Q: What chemical problem does a Knr4/Smi1-like domain-containing protein from Flavobacteriales pose for a nanobody?

A: Its sequence mixes many acidic residues with aromatic and other hydrophobic ones. A binder has to cover nonpolar surface without leaving nearby charges short of partners. Every structure here, and every verdict on binding, is computed rather than measured.

Q: Here are the sequences, numbered sequentially rather than by an antibody scheme.

Target: MLRDILNKIEQFGVQLNEKASHEEITNLKKTFDFDFPNDFLDFYLSSNGYHDYYGFEKQHIWNLKKICEENSVETDQYIKFSDHMLLSPWIGYSRIDAKIYKGYGYIIEQNEEPTFLADSFTEFLKMIANDEDALY

Starting nanobody: QVQLVETGGGLVQAGGSLRLSCATSGFTFSEVFGGWYRQAPGKERELVASIDPKSYTGYADSVKGRFTISRDNAKNTISLEMNSLKPDDTAVYYCNIIEKKRPGQQNWGQGTQVTVSS

A model of the two together, with the target as the first chain:
């Protein structure tokens, strides 16, 4: 259940942002030609992301404004919505299968392609709540 | 017990260069994330450069192209090469190390002052 997962995440000491407005959700959908899964949208209707309040540098979940600013709407296979320490790694949806992938940096400049992380946003949130090694 | 010592700060003219060094001890260095942060008077501390265990790097927009972070796992050091310095880069610079699974507390060192005169 989303509430239980969010409670565990808050136990790290992070502060969840105010929920996103329906207008912000509509703008997100208009900005990207991508059918965002319902569990992703439900999260943002509960919280517009969060940043590590105490500087613990854990995985951050971006607010919708940052998602729109940090992604190219035309050519990127991935829509990033989370990172650790300035995109080391970033986490985002693949436009191809709507599943969640992990990558590094602004440009794929090493020999590594983004790798599968989770089937859904809910599974990703559970990984955050458990501070799983795969997030890094 | 993590210990962090920042060195290499100083006074430089705008357009100049500095190299900061961060000596660390007390952990398995190859498995950590490193970061350089700065804090100007009256401002919040900000992360400006990061480096992960595989040496992937990230930079804040304000320093991208001018700053380079690097790590030396044999010496347990993280360095920040700063070029084309601007007066707006004036701040106390801090390094920090992030270990996986660590509870969310960090201890900050004294930092090293960087002052860029026009």
């Amino acid at each position: 259940m989303l509430r239980d997962i969010l409670n565990k995440i808050e136990q790290f000491g992070v502060q969840l942002n105010e929920k996103a407005s329906h207008e912000e959700i509509t703008n997100l959908k208009k900005t990207f030609d991508f059918d965002f899964p319902n569990d992703f949208l439900d999260f943002y209707l509960s919280s517009n992301g969060y940043h590590d309040y105490y500087g613990f540098e854990k995985q951050h979940i971006w607010n919708l404004k940052k998602i729109c600013e940090e992604n190219s709407v035309e050519t990127d296979q991935y829509i990033k919505f989370s990172d650790h320490m300035l995109l080391s790694p970033w986490i985002g949806y693949s436009r191809i299968d709507a599943k969640i992938y992990k990558g590094y940096g602004y440009i794929i400049e090493q020999n590594e392609e983004p790798t599968f992380l989770a089937d859904s946003f809910t599974e990703f949130l559970k990984m955050i709540a458990n501070d799983e090694d795969a997030l890094y | 017990q993590v210990q962090l010592v920042e060195t290499g700060g100083g006074l430089v003219q705008a357009g100049g260069s500095l190299r900061l060094s961060c000596a660390t001890s007390g952990f398995t260095f190859s498995e950590v994330f490193g970061g350089w942060y700065r804090q100007a008077p009256g401002k919040e501390r900000e992360l400006v450069a990061s480096i992960d265990p595989k040496s992937y790097t990230g930079y804040a927009d304000s320093v991208k192209g001018r700053f380079t972070i690097s790590r030396d796992n044999a010496k347990n050091t993280i360095s920040l090469e700063m070029n084309s310095l601007k007066p707006d880069d004036t701040a106390v610079y801090y390094c920090n190390i992030i270990e996986k699974k660590r509870p969310g507390q960090q201890n900050w060192g004294q930092g090293t002052q960087v002052t860029v005169s026009s």

For the first round, G34->A in CDR1 with R102->Y in CDR3, which way does binding move?

A: Downward, in the prediction. Neither the start nor this variant has a reliable pose, so contacts cannot explain the drop. The start remains the reference, the best design so far.

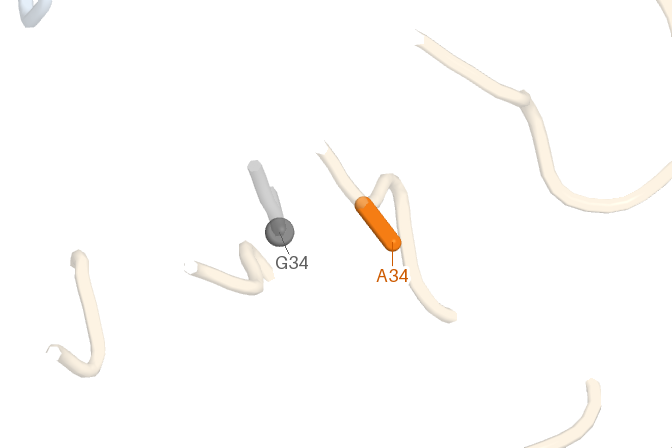
G34->A, with no target residue close enough to draw; close-ups show old side chains in gray, new ones in orange and target residues in blue. Throughout, dashed lines are the polar contacts of just the one model drawn; the discussion ignores those that don't recur across predictions.

Q: With K101->N in CDR3, does the nanobody hold on as well as before?

A: About as well, by computation. A positive charge gives way to a short amide, but the pose is still uncertain, leaving no contacts to interpret. The reference stays.

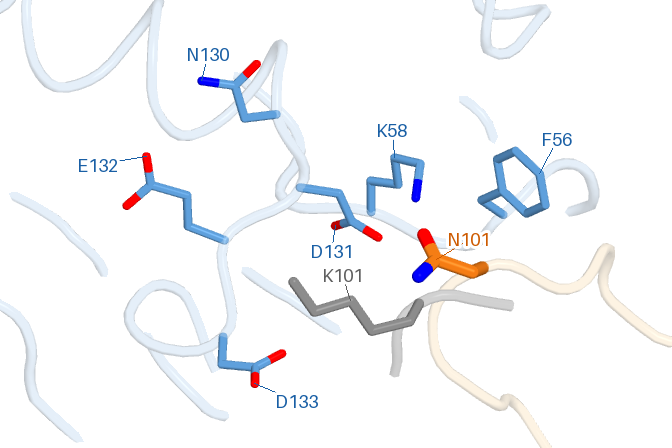
K101->N, with target residues including D131, E132 and D133.

Q: Do Y56->R in CDR2 and P103->W in CDR3 make a weaker or stronger partner?

A: Stronger, the model suggests, and a credible pose emerges. R56 lies against target Y104 and forms a salt bridge with E112. W103 rests on target K58 and hydrogen-bonds to D131. Either could help anchor the binder, and both enter the reference.

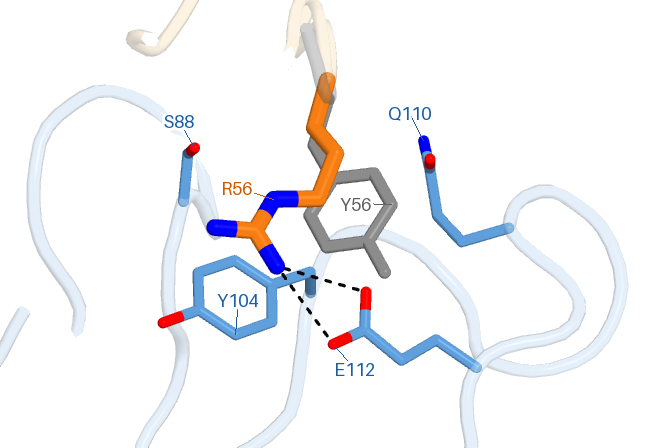
Y56->R, with target S88, Y104, Q110 and E112.

Q: Is I98->K in CDR3 worth making?

A: Probably, since a gain is predicted. I98 sits against target E57 and M85. Lysine contacts F56 and E57 and hydrogen-bonds to H84 and the E57 backbone. Its polar tip plausibly outweighs the hydrogen bonds lost from binder S50 and T57. K98 is carried forward.

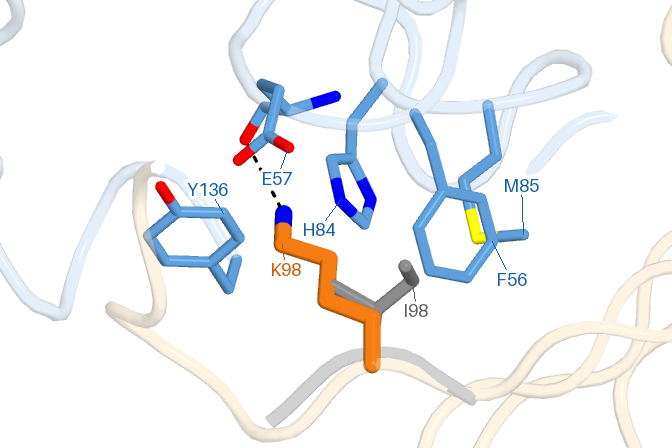
I98->K, with target F56, E57, H84 and M85.

Q: True or false: S50->R in CDR2 would outperform the reference.

A: False, it is predicted to do far worse. The small serine fits against target M85, whereas with arginine no dependable pose is found. The bulk may be hard to accommodate in this version of the binder. S50 stays.

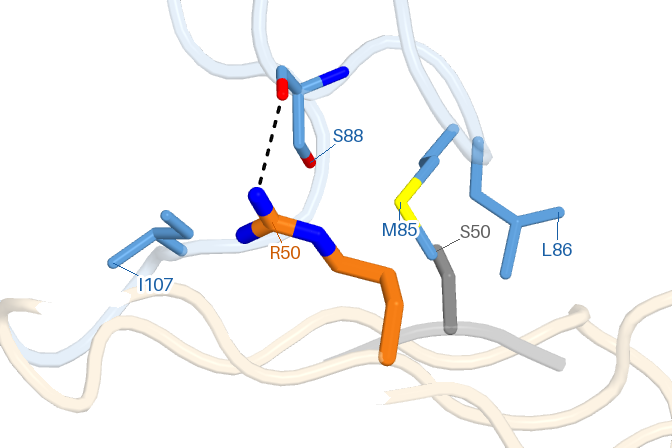
S50->R, with target M85, L86, S88 and I107.

Q: Which way does binding go when S50->R is paired with T57->I, also in CDR2?

A: Steeply down, as modelled. R50 reaches beyond target M85 to L86 and S88, hydrogen-bonding to the S88 backbone. I57 grazes Y106, where threonine has no lasting contact. But the pose shifts, parting binder F33 from M85 and binder K100 from Y136, which may cost more than is gained. Neither substitution is kept.

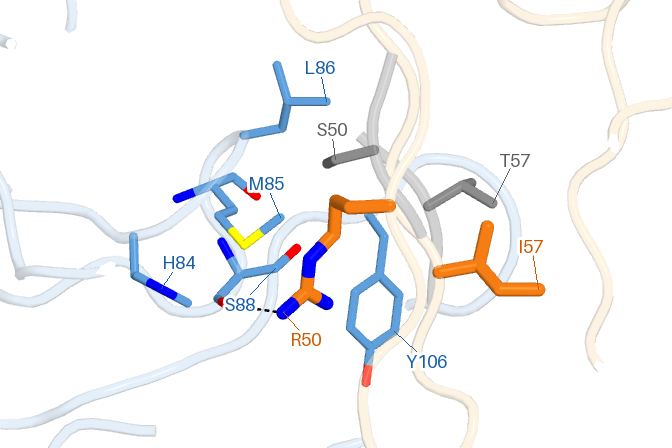
S50->R and T57->I, with target H84, M85, L86, S88 and Y106.

Q: Does the Q105->N variant, in CDR3, keep its hold?

A: Yes, about equally well in the prediction. Glutamine only brushes target E57 and the shorter asparagine makes no stable contact, so little seems at stake. The reference is unchanged.

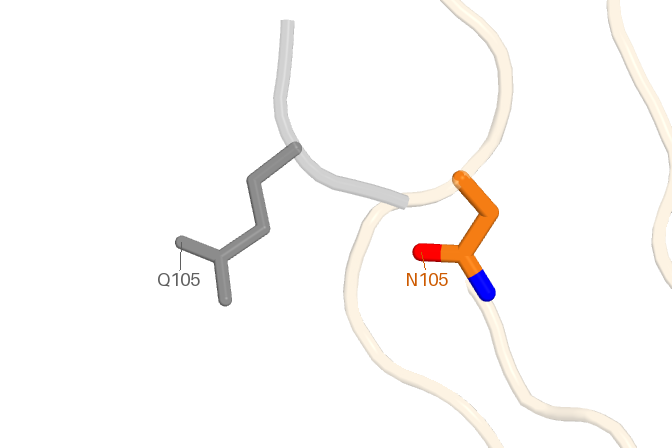
Q105->N, with the old binder laid onto the new pose and no target residue close enough to draw.

Q: Take G34->R and G35->S in CDR1, together with S50->R. Weaker or stronger?

A: Stronger, it is predicted, and all three join the reference. In place of serine's contact with target M85, R50 hydrogen-bonds to the backbone of M85 and L86 and leans on L86. The pose shifts, adding contacts from binder F33 to S88, R45 to F56 and K64 to Y106.

R34 makes no persistent contact, and S35, like the glycine, only skims M85. Since S50->R alone fares badly, one or both probably act indirectly, perhaps by changing how R50 is presented.

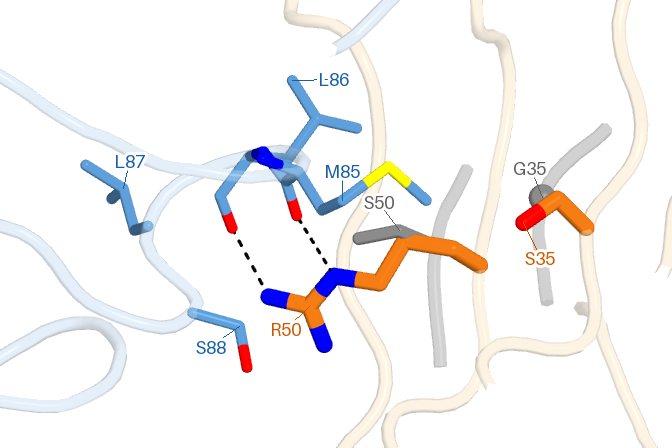
S50->R and G35->S, with target M85, L86, L87 and S88.

Q: Are R56->L in CDR2 and G104->E in CDR3 worthwhile?

A: Probably not; a large fall is predicted. Leucine trades arginine's contact with target Y104 and salt bridge to E112 for a contact with Q110. Binder position 104 stays clear of the target either way. Target F56 gains binder W103 but loses Y37 and R45. The missing salt bridge is a likely cause, though glutamate could also disturb CDR3. Both are dropped.

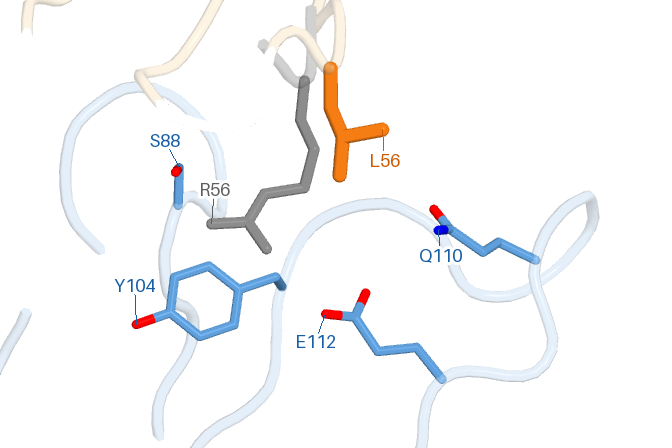
R56->L, with target S88, Y104, Q110 and E112.

Q: True or false: F33->V in CDR1 would beat the reference.

A: False, it is expected to fall far short. Phenylalanine spans target H84, M85 and S88, while valine reaches only M85. Despite some new contacts elsewhere, binder Y37 and R45 leave F56, and K100 loses its backbone hydrogen bond to H84. Valine seems too small to fill the space, so F33 stays.

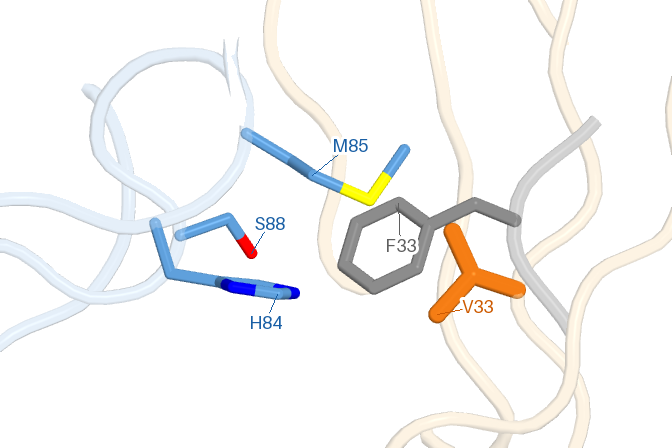
F33->V, with target H84, M85 and S88.

Q: In which direction do F33->G and R102->K take binding?

A: Sharply downward in the model, with no trustworthy pose left. Glycine removes the ring altogether. Lysine keeps the charge but lacks the flat guanidinium of R102, which in the reference contacts target Y50 and Y136 and hydrogen-bonds to Y50. Losing F33 might suffice, so lysine's effect is unknown. Neither is adopted.

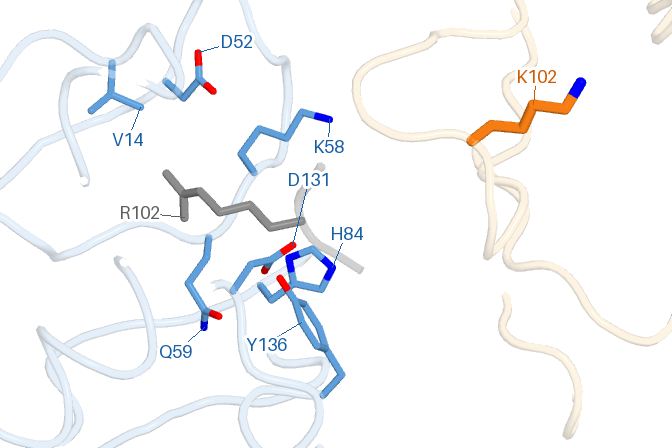
R102->K, with the variant laid onto the earlier pose near target residues including H84, D131 and Y136.

Q: With S55->G in CDR2 and K101->F in CDR3, does the binder hold on as well?

A: Even better, the prediction says. Position 55 has no regular target contact before or after. F101 keeps lysine's packing against target D131 and Y136, giving up a hydrogen bond to the D131 backbone and a salt bridge with D133. Binder K100 takes over that bridge, and R102 gains contact with I128 and a hydrogen bond to Y136, while K64 leaves Y106.

The ring may settle CDR3, but glycine could contribute too. Both go into the reference.

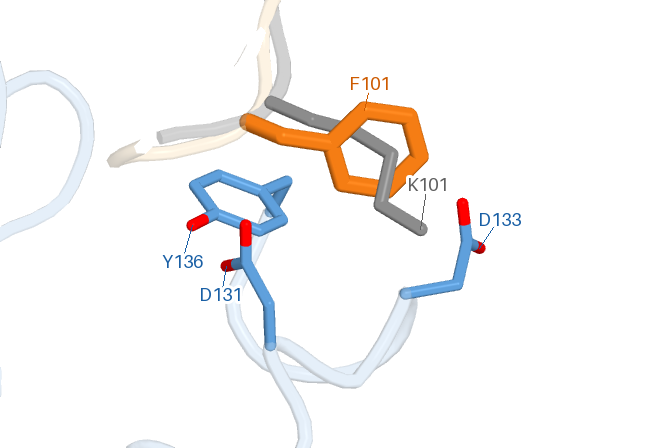
K101->F, with target D131, D133 and Y136.

Q: Do F33->L and R50->Y give a weaker or stronger partner?

A: Much weaker, by computation, and the pose becomes unreliable. Leucine lacks the flat face that F33 lays across target H84, M85 and S88. Tyrosine is unlikely to reproduce both of R50's hydrogen bonds to the target backbone. Either could be responsible, and the reference stands.

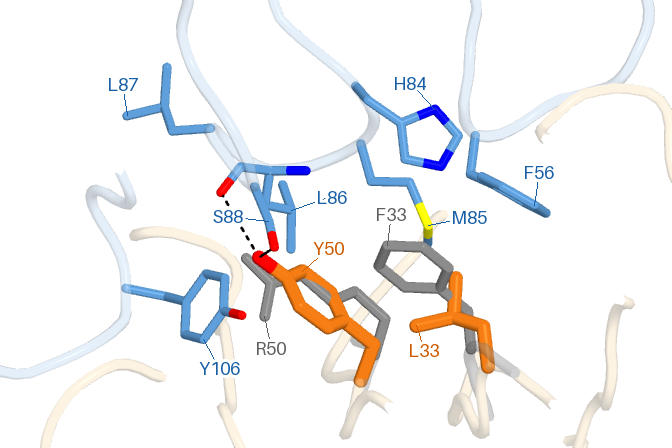
R50->Y and F33->L, with target residues including H84, M85, L86 and S88.

Q: Is F101->H worth it?

A: Probably not, as predicted binding drops heavily. Histidine still meets target Y136 but no longer D131. Binder W103 loses its backbone hydrogen bond to D131, R102 a hydrogen bond to Y136, and R50 its packing on L86. The smaller, more polar ring may support the loop less well. F101 remains.

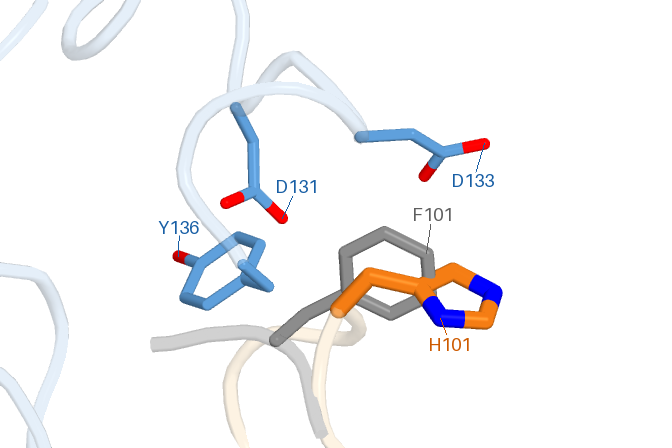
F101->H, with target D131, D133 and Y136.

Q: True or false: F33->H would improve on the reference.

A: False, it is modelled as far weaker. Of phenylalanine's three target partners, histidine keeps only M85. Binder F101 and R102 also lose contacts, and binder D61 comes near the like-charged target E70. Aromaticity alone seems insufficient here, and F33 is retained.

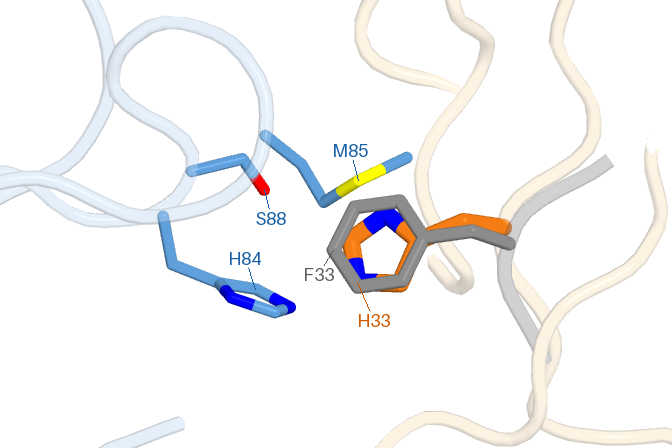
F33->H, with target H84, M85 and S88.

Q: Which way does R102->E move binding?

A: Far downward in the prediction, with no convincing pose. R102 nestles against target H60, H84, I128 and Y136, and hydrogen-bonds to Y136. Glutamate is shorter and reverses the charge near the acidic D131, so it probably suffers both lost contacts and repulsion. R102 stays.

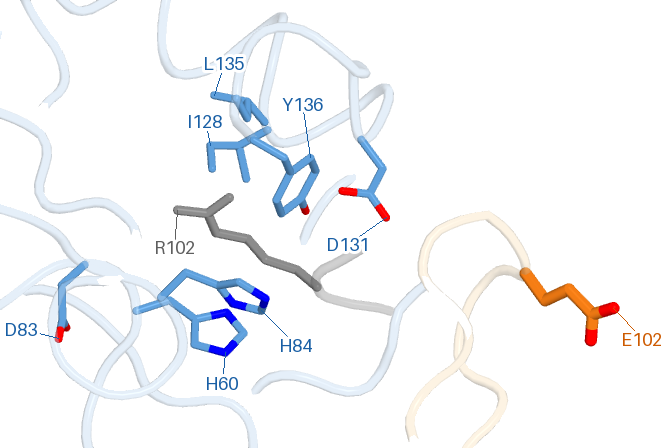
R102->E, with the variant laid onto the earlier pose near target residues including H60, H84, I128, D131 and Y136.

Q: Which design is best overall?

A: The one carrying G34->R, G35->S, S50->R, S55->G, Y56->R, I98->K, K101->F and P103->W. It is predicted to bind far better than the start, with a confidently modelled interface.

Final nanobody: QVQLVETGGGLVQAGGSLRLSCATSGFTFSEVFRSWYRQAPGKERELVARIDPKGRTGYADSVKGRFTISRDNAKNTISLEMNSLKPDDTAVYYCNIKEKFRWGQQNWGQGTQVTVSS

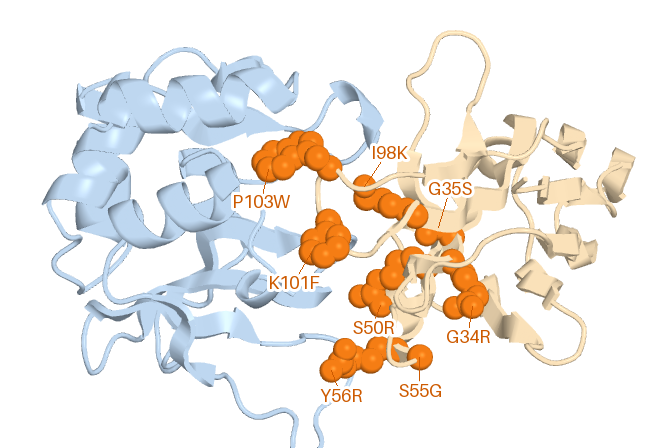
The final complex, with the target pale blue, the binder pale orange and side chains that differ from the start as orange spheres.

Q: What does this target want from a binder?

A: The predictions favor hydrophobic cover edged with positive charge. Binder F33 supplies a broad nonpolar ring across target H84, M85 and S88. Framework Y37, R45 and W108 surround target F56, while L47 covers M85 and L86. In CDR2, R50 donates hydrogen bonds to the target backbone, and R56 pairs with E112.

In CDR3, K100 bridges to target D133, F101 covers D131 and Y136, R102 reaches H60, H84, I128 and Y136, and W103 lies against F12, V14, I128 and D131. Binder K98 helps on arrival, though it is not among the final contacts.

The predictions argue against smaller or more polar residues at binder position 33, histidine at 101, an acid at 102, and introducing R50 without the accompanying CDR1 substitutions.